# Mutating a minibinder against a Pseudomonas DUF1652 domain-containing protein

Target sequence: MTLYVELASAFNTLKGGFEPLRCVISTRDQRAYDVEVFSRSGQSVLNRPIARTELLDAAMLEAFILDSRSRIERDADETPYWTIPS

Starting binder sequence: SPFPYSFEEMSPSMKRVIRSVIRIFREEGASDFTESVAKRFMKIAKSNGLSEEDAEDVFGYLLYWINRN

A model of the two together, with the target as the first chain:
């Protein structure tokens, strides 16, 4: 199995990668996904695309999460306590 | 305000798949497009004869829908 099951698994990994913050994933063209993360106060603290090919590659997905966490830690009013350590 | 995907422009088969998967979300209390739901989506899309393109459009709509609900 197949594209949609792999995508669902990748979405779960993304959302877990930003817990306890809320993560919203959307797409307009099925080739790139917009990843938006909100602080506990509801402020948008990340809004970043990931290509489908990167999303479906475990190493690239991990790198995206870790880099995105670093950006959030620099830019957010609060330093998040990530549920899943790096 | 408009969705990225227009529900009214979808074929009857696409609409049937959307309604079926939304029912699954509600019955199972799913807040996400899980692997389990994705497997059921694929079966439902196949049984309704969706092309690859139509299935991708429906998937994008369902992802948009679940994020709003």

All structures and binding outcomes here are computer predictions, not measurements.

## Mutant 1: P4Y

Problem: Binder P4 lies in a loop and has no lasting contact with the target. With the starting design as the reference, is P4Y predicted to help or hurt?

Solution: Neither, so the reference stays. Tyrosine also finds no stable partner, which may explain the lack of effect.

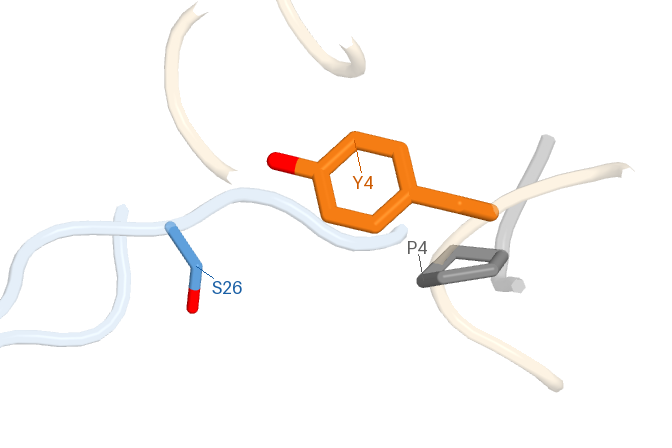
P4Y near target S26, with the old side chain in gray, the new one in orange and the target in blue. These views use one predicted model apiece and draw its polar contacts as dashes; the discussion ignores those that don't recur across predictions.

## Mutant 2: F59I

Problem: F59, in the binder's third helix, rests against target Y4, L7 and F11. How does the F59I mutant compare with the reference in predicted affinity?

Solution: It falls short and is set aside. The complex cannot be modelled reliably, so its contacts are unknown. In this sequence, the smaller isoleucine may fail to replace the ring's hydrophobic contact.

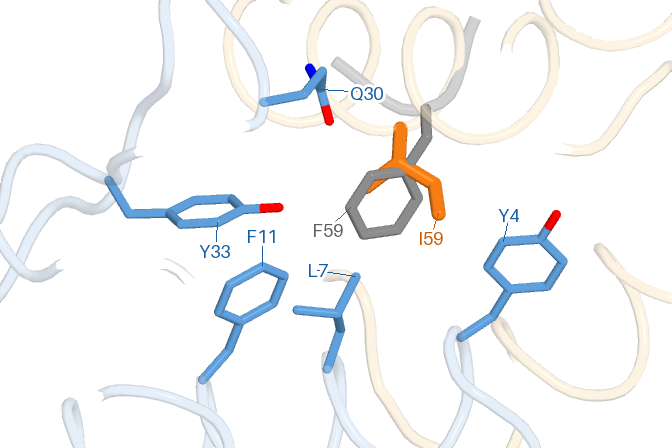
F59I with target Y4, L7, F11, Q30 and Y33.

## Mutant 3: E56L

Problem: Binder E56, in helix 3, lies against target Q30 and has backbone hydrogen bonds with target Y4 and Q30. Characterise the predicted binding outcome of E56L.

Solution: Predicted binding improves, and this mutant becomes the reference. Leucine keeps the backbone bond to target Y4, loses the one to Q30, and nestles against both residues. Binder P4 also gains contact with target R28. A nonpolar side chain probably suits the neighbouring tyrosine ring better than a charged one.

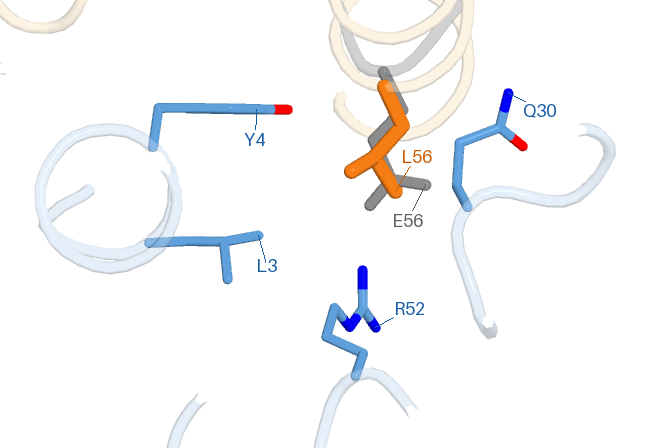
E56L among target L3, Y4, Q30 and R52.

## Mutant 4: F33K

Problem: Binder F33, a loop residue, only grazes target A8. What does F33K do to predicted affinity?

Solution: It lowers it sharply, and F33 stays. No dependable binding arrangement emerges. So light a contact does not explain so large a loss, but the ring may support the binder's own fold in a way that charged lysine cannot.

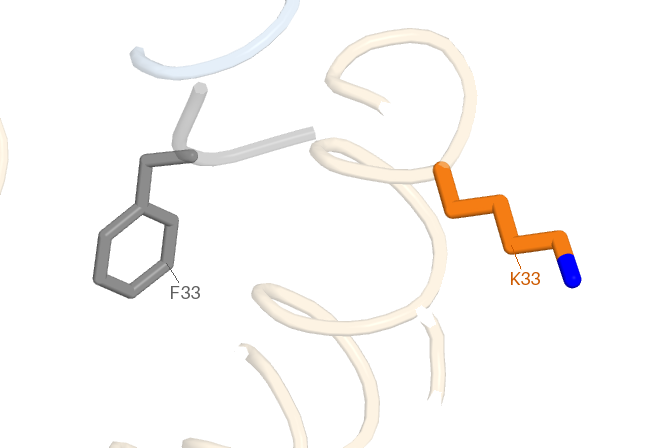
F33K overlaid on the earlier design's pose, with no target residue near enough to show.

## Mutant 5: D57E

Problem: Binder D57, in helix 3, forms a hydrogen bond with target Q30. Is D57E predicted to be a favourable change?

Solution: Yes, and it is carried forward alongside E56L. Glutamate gives up the hydrogen bond and merely brushes target Q30, while binder Y64 gains contact with target S26. Glutamate generally suits helices better than aspartate, so the benefit may come from a steadier or better-seated helix.

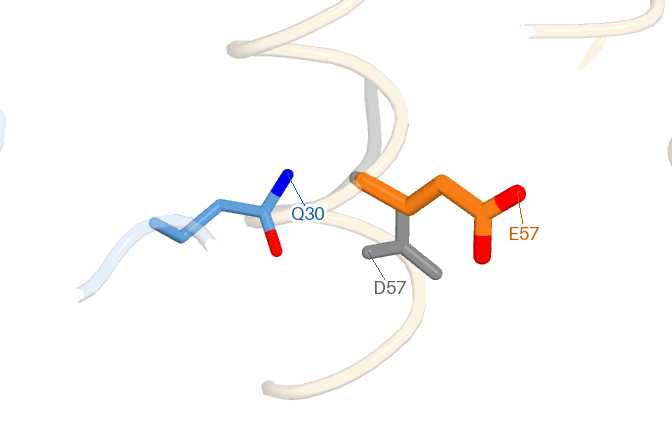
D57E beside target Q30.

## Mutant 6: Y64L

Problem: Binder Y64, in helix 3, now leans on target S26. Does Y64L compromise predicted recognition of the target?

Solution: Yes, it does, and the reference keeps Y64. Leucine still touches target S26, so the contacts do not explain the decline.

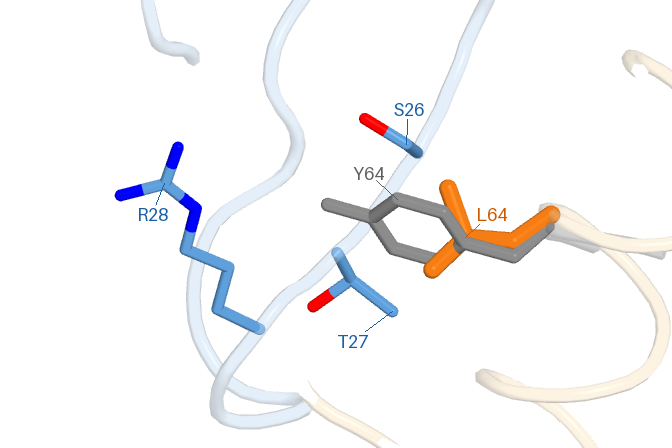
Y64L with target S26, T27 and R28.

## Mutant 7: E35D

Problem: Binder E35, in helix 2, contacts V5 and S9 on a target helix and hydrogen-bonds to that serine. Should E35D be expected to help or hurt?

Solution: It hurts predicted binding badly and is dropped. Aspartate retains only target V5. The hydrogen bond from binder Y5 to target Q30 also goes, as does the contact of binder Y64 with target S26. Since the charge is unchanged, reach is the likely issue: aspartate is one methylene shorter and no longer meets the serine.

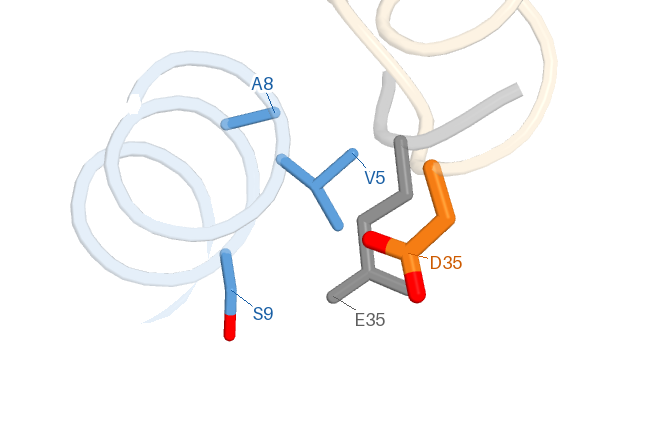
E35D facing target V5, A8 and S9.

## Mutant 8: P4A

Problem: In the current reference, the binder's loop residue P4 touches target R28. How does P4A compare in computed affinity?

Solution: It falls below the reference, which stands. Alanine has no lasting target contact, binder Y5 loses its hydrogen bonds to target Q30 and the T27 backbone, and binder Y64 leaves target S26. Proline's rigidity may hold this loop in position now that it engages the arginine.

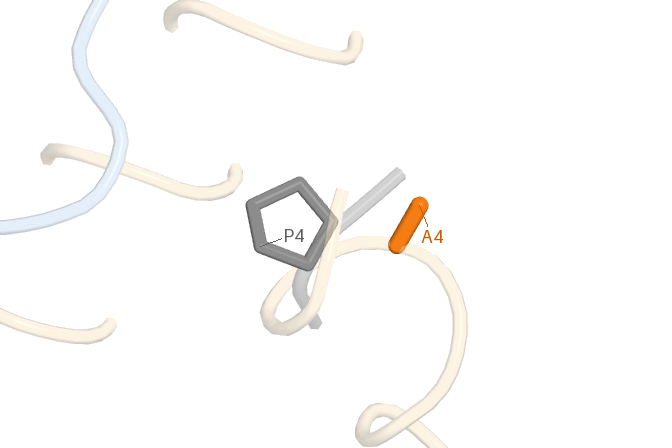
P4A, with the old binder overlaid on the new pose and no target residue close enough to draw.

## Mutant 9: L56N

Problem: Binder L56 sits against target Y4 and Q30, with a backbone hydrogen bond to the former. Characterise the modelled outcome of L56N.

Solution: Predicted binding is severely impaired, so leucine stays. Asparagine keeps the backbone bond and the target Q30 contact, but trades packing against target Y4 for another hydrogen bond to it. Binder M42 gains target M1, while binder Y64 loses target S26. An added polar bond seems a poor substitute for nonpolar contact with the ring.

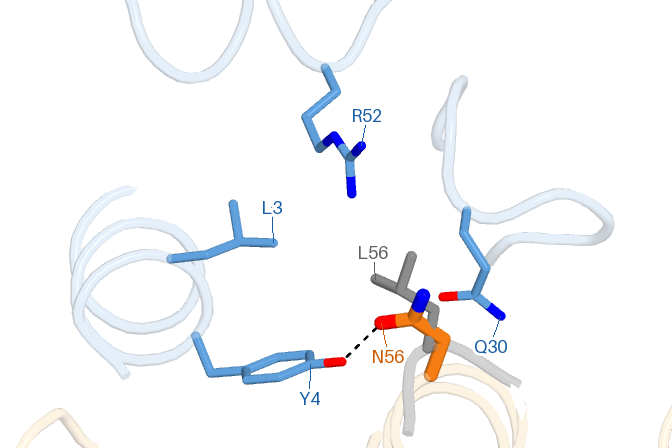
L56N among target L3, Y4, Q30 and R52.

## Mutant 10: A38L

Problem: Binder A38, in helix 2, is in contact with target Y4 and V5. What does A38L do to expected affinity?

Solution: It lowers it greatly, and the mutation is discarded. The binder can no longer be placed on the target with confidence. Alanine probably allows a close approach between helices that leucine obstructs.

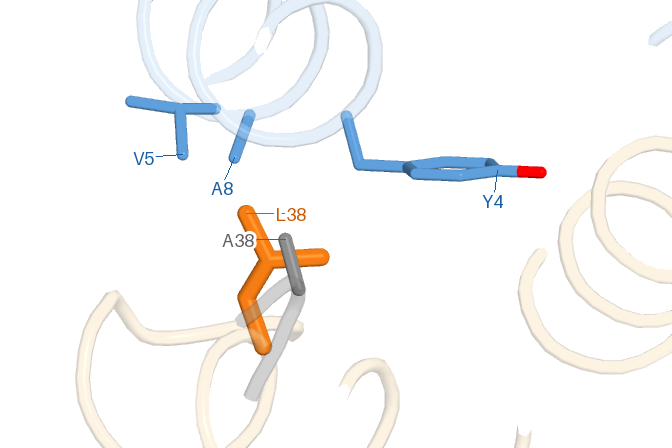
A38L with target Y4, V5 and A8.

## Mutant 11: M42A

Problem: Binder M42, one turn further along helix 2, touches target T2 and Y4. Is M42A a favourable change for predicted binding?

Solution: Yes, and it joins E56L/D57E in the reference. Alanine contacts only target T2, and binder D32 loses its packing against target K15. These losses do not explain the gain. Perhaps a small, helix-favouring residue lets the binder settle more easily around target Y4.

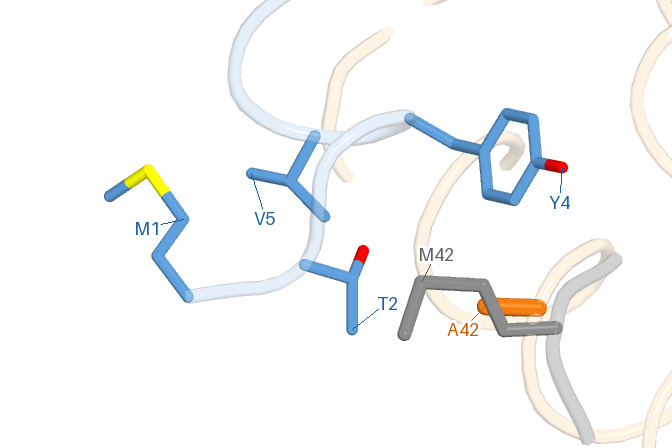
M42A near target M1, T2, Y4 and V5.

## Mutant 12: P4Y

Problem: With M42A/E56L/D57E in place, binder P4 still rests against target R28. Does P4Y compromise modelled recognition in this background?

Solution: Yes, so proline is retained. Tyrosine only skims target R28, and binder Y64 loses target S26. The same mutation was neutral when binder P4 had no partner, which suggests that proline matters once it is part of the interface.

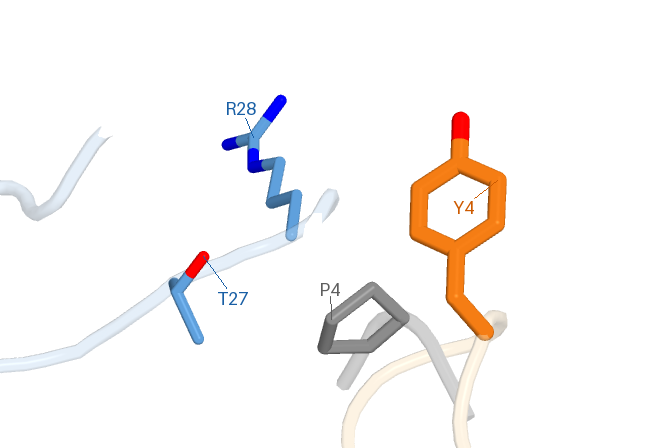
P4Y beside target T27 and R28.

## Mutant 13: K15Q

Problem: The binder's K15, in helix 1, makes no persistent target contact. Does K15Q help or hurt predicted binding?

Solution: Neither, and the reference is unchanged. Glutamine likewise has no steady partner, probably because this position lies outside the interface. Binder D32 regains its packing against the target's K15 without evident benefit.

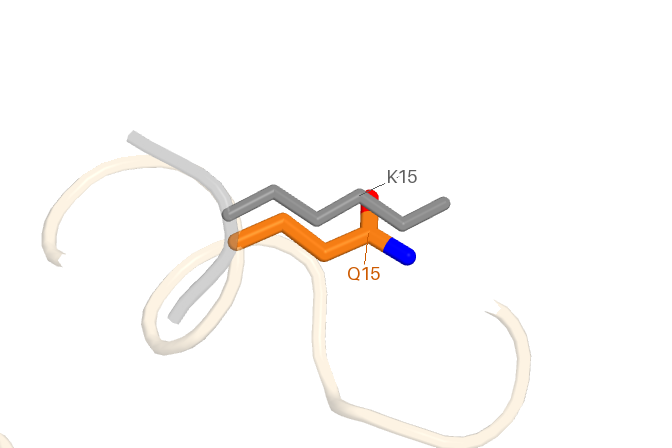
Binder mutation K15Q, with no target residue within drawing range.

## Mutant 14: A55V

Problem: Binder A55, in helix 3, makes glancing contact with target Y4. Where does A55V stand against the reference in predicted affinity?

Solution: It falls far short and is not kept. Valine presses more fully against target Y4, and binder D32 regains packing with target K15. However, binder L56 loses its backbone bond to target Y4, and binder Y64 loses target S26. The branched side chain may wedge the helix out of position.

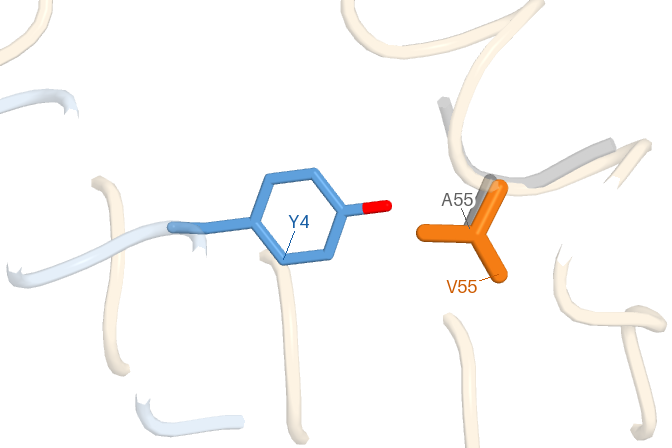
A55V next to target Y4.

## Mutant 15: S1W

Problem: S1 begins the binder's N-terminal loop and has no regular partner on the target. Characterise the computed outcome of S1W.

Solution: Predicted binding is impaired, and serine stays. Tryptophan finds no partner either. Binder P4 and Y64 lose target R28 and S26 respectively, although binder D32 regains packing with target K15. The bulky ring may disturb the loop that carries binder P4.

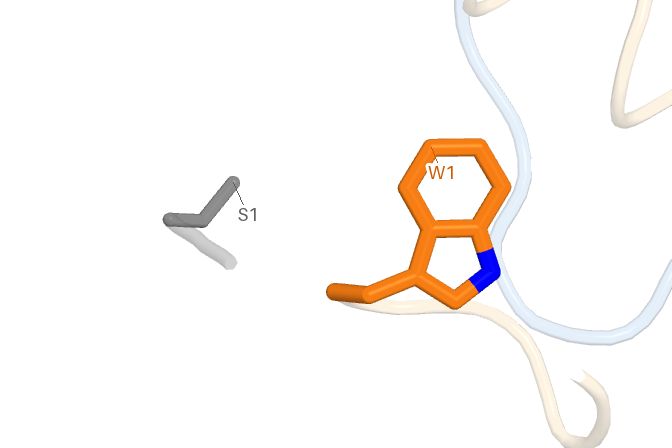
S1W, with the old binder superimposed on the new pose and no target residue near enough to show.

## Mutant 16: F59W

Problem: Binder F59 still meets the hydrophobic patch of target Y4, L7 and F11. What does F59W do to modelled affinity?

Solution: It lowers it steeply, so the reference holds. Tryptophan touches the same residues, but binder L56 loses its backbone bond to target Y4. The larger ring probably crowds the patch.

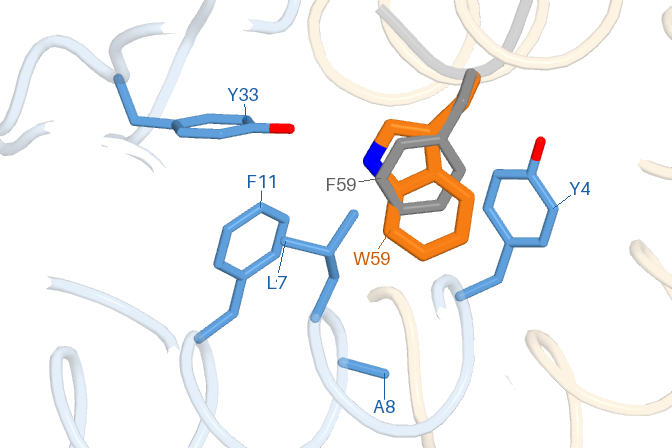
F59W with target Y4, L7, A8, F11 and Y33.

## Mutant 17: F59I

Problem: The reference carries M42A/E56L/D57E, with binder F59 against target Y4, L7 and F11. Is F59I predicted to be favourable here?

Solution: Yes, and this mutant becomes the reference. Isoleucine contacts target Y4 and F11 but not L7. Binder F33 now settles against target A8 and F11, and binder E52 reaches target L3. Meanwhile, target Y4 loses its contact with binder A38 and its backbone bond with binder L56, so that bond is not essential.

The smaller side chain may let the surfaces fit together differently. Because F59I hurt the starting design, this fit seems to depend on the earlier mutations, although no mutant isolates which of them matters.

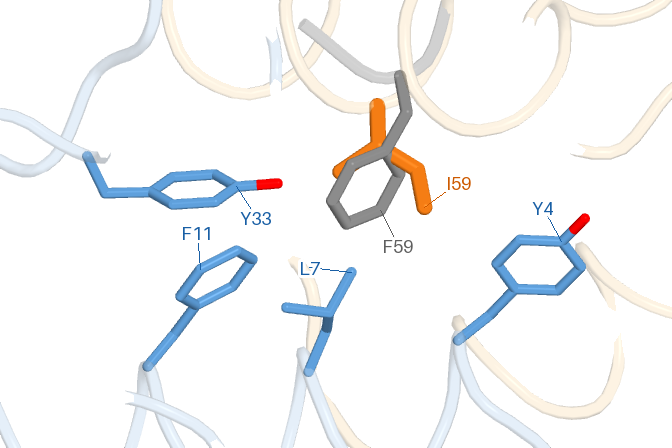
F59I with target Y4, L7, F11 and Y33.

## Mutant 18: L56S

Problem: Binder L56 now lies against target L3, Y4 and Q30. Is L56S expected to compromise recognition?

Solution: Yes, severely, and leucine is kept. Serine retains target Q30 and hydrogen-bonds to target R52, but loses target L3 and Y4. Binder A38 regains contact with target Y4. As with glutamate and asparagine, a polar side chain appears unable to match leucine's hydrophobic coverage.

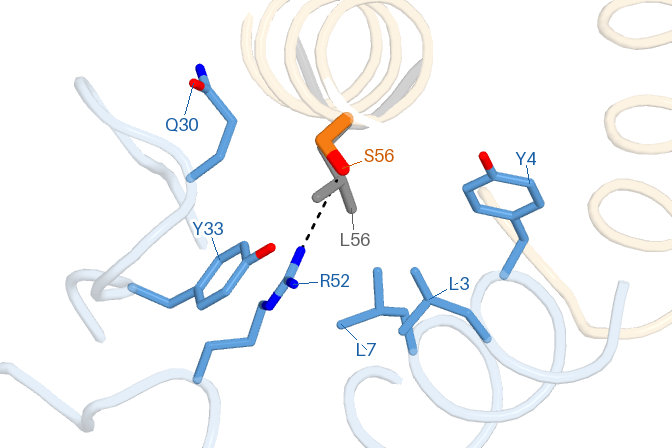
L56S among target L3, Y4, L7, Q30, Y33 and R52.

## The final design: M42A/E56L/D57E/F59I

The best design overall carries M42A/E56L/D57E/F59I. It is predicted to bind far better than the starting design, and its interface is modelled with confidence.

Final binder sequence: SPFPYSFEEMSPSMKRVIRSVIRIFREEGASDFTESVAKRFAKIAKSNGLSEEDALEVIGYLLYWINRN

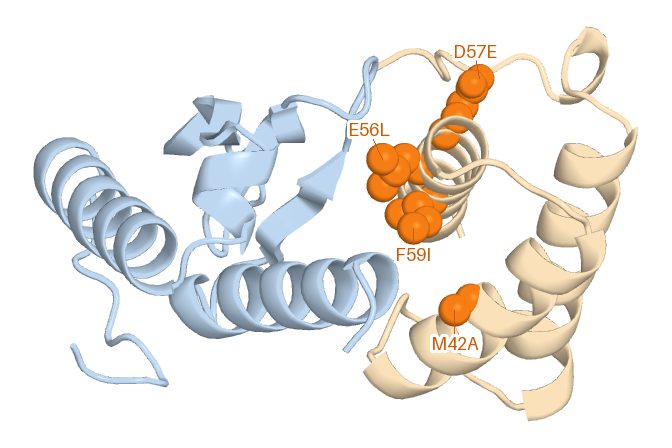
The final complex, with the target in pale blue, the binder in pale orange and the side chains changed from the start as orange spheres.

## What this target wants from a binder

The predictions favour a well-fitted hydrophobic centre over target L3, Y4 and F11. Binder position 56 does best with leucine, and the polar alternatives fare worse even when they add hydrogen bonds. Position 59 takes a nonpolar side chain whose best size depends on context: phenylalanine beats isoleucine at the start, while isoleucine beats both phenylalanine and tryptophan after the other mutations. Binder F33 covers target A8 and F11, with lysine a poor replacement. Binder F41 meets target Y4 and binder L63 meets target F11 and Y33, though neither is varied here.

Around this centre, the predictions favour small side chains. Alanine does better than the larger residue compared with it at each of binder positions 38, 42 and 55.

Polar contacts complete the interface. Binder position 35 appears to need glutamate's reach to target S9, and glutamate also beats aspartate at position 57, beside target Q30. Binder P4 meets target R28 and may position binder Y5 for hydrogen bonds with target T27 and Q30. Binder D32 forms a salt bridge with target K15, and binder N67 hydrogen-bonds to the backbone of target I25, though neither is tested by mutation. Tyrosine is preferred to leucine at binder position 64, for reasons the contacts leave unclear.

The predictions argue against adding bulk near target Y4 or at the binder's N-terminus, making the hydrophobic centre polar, and shortening binder E35. They also show that a mutation's effect can change, or even reverse, as the rest of the binder changes.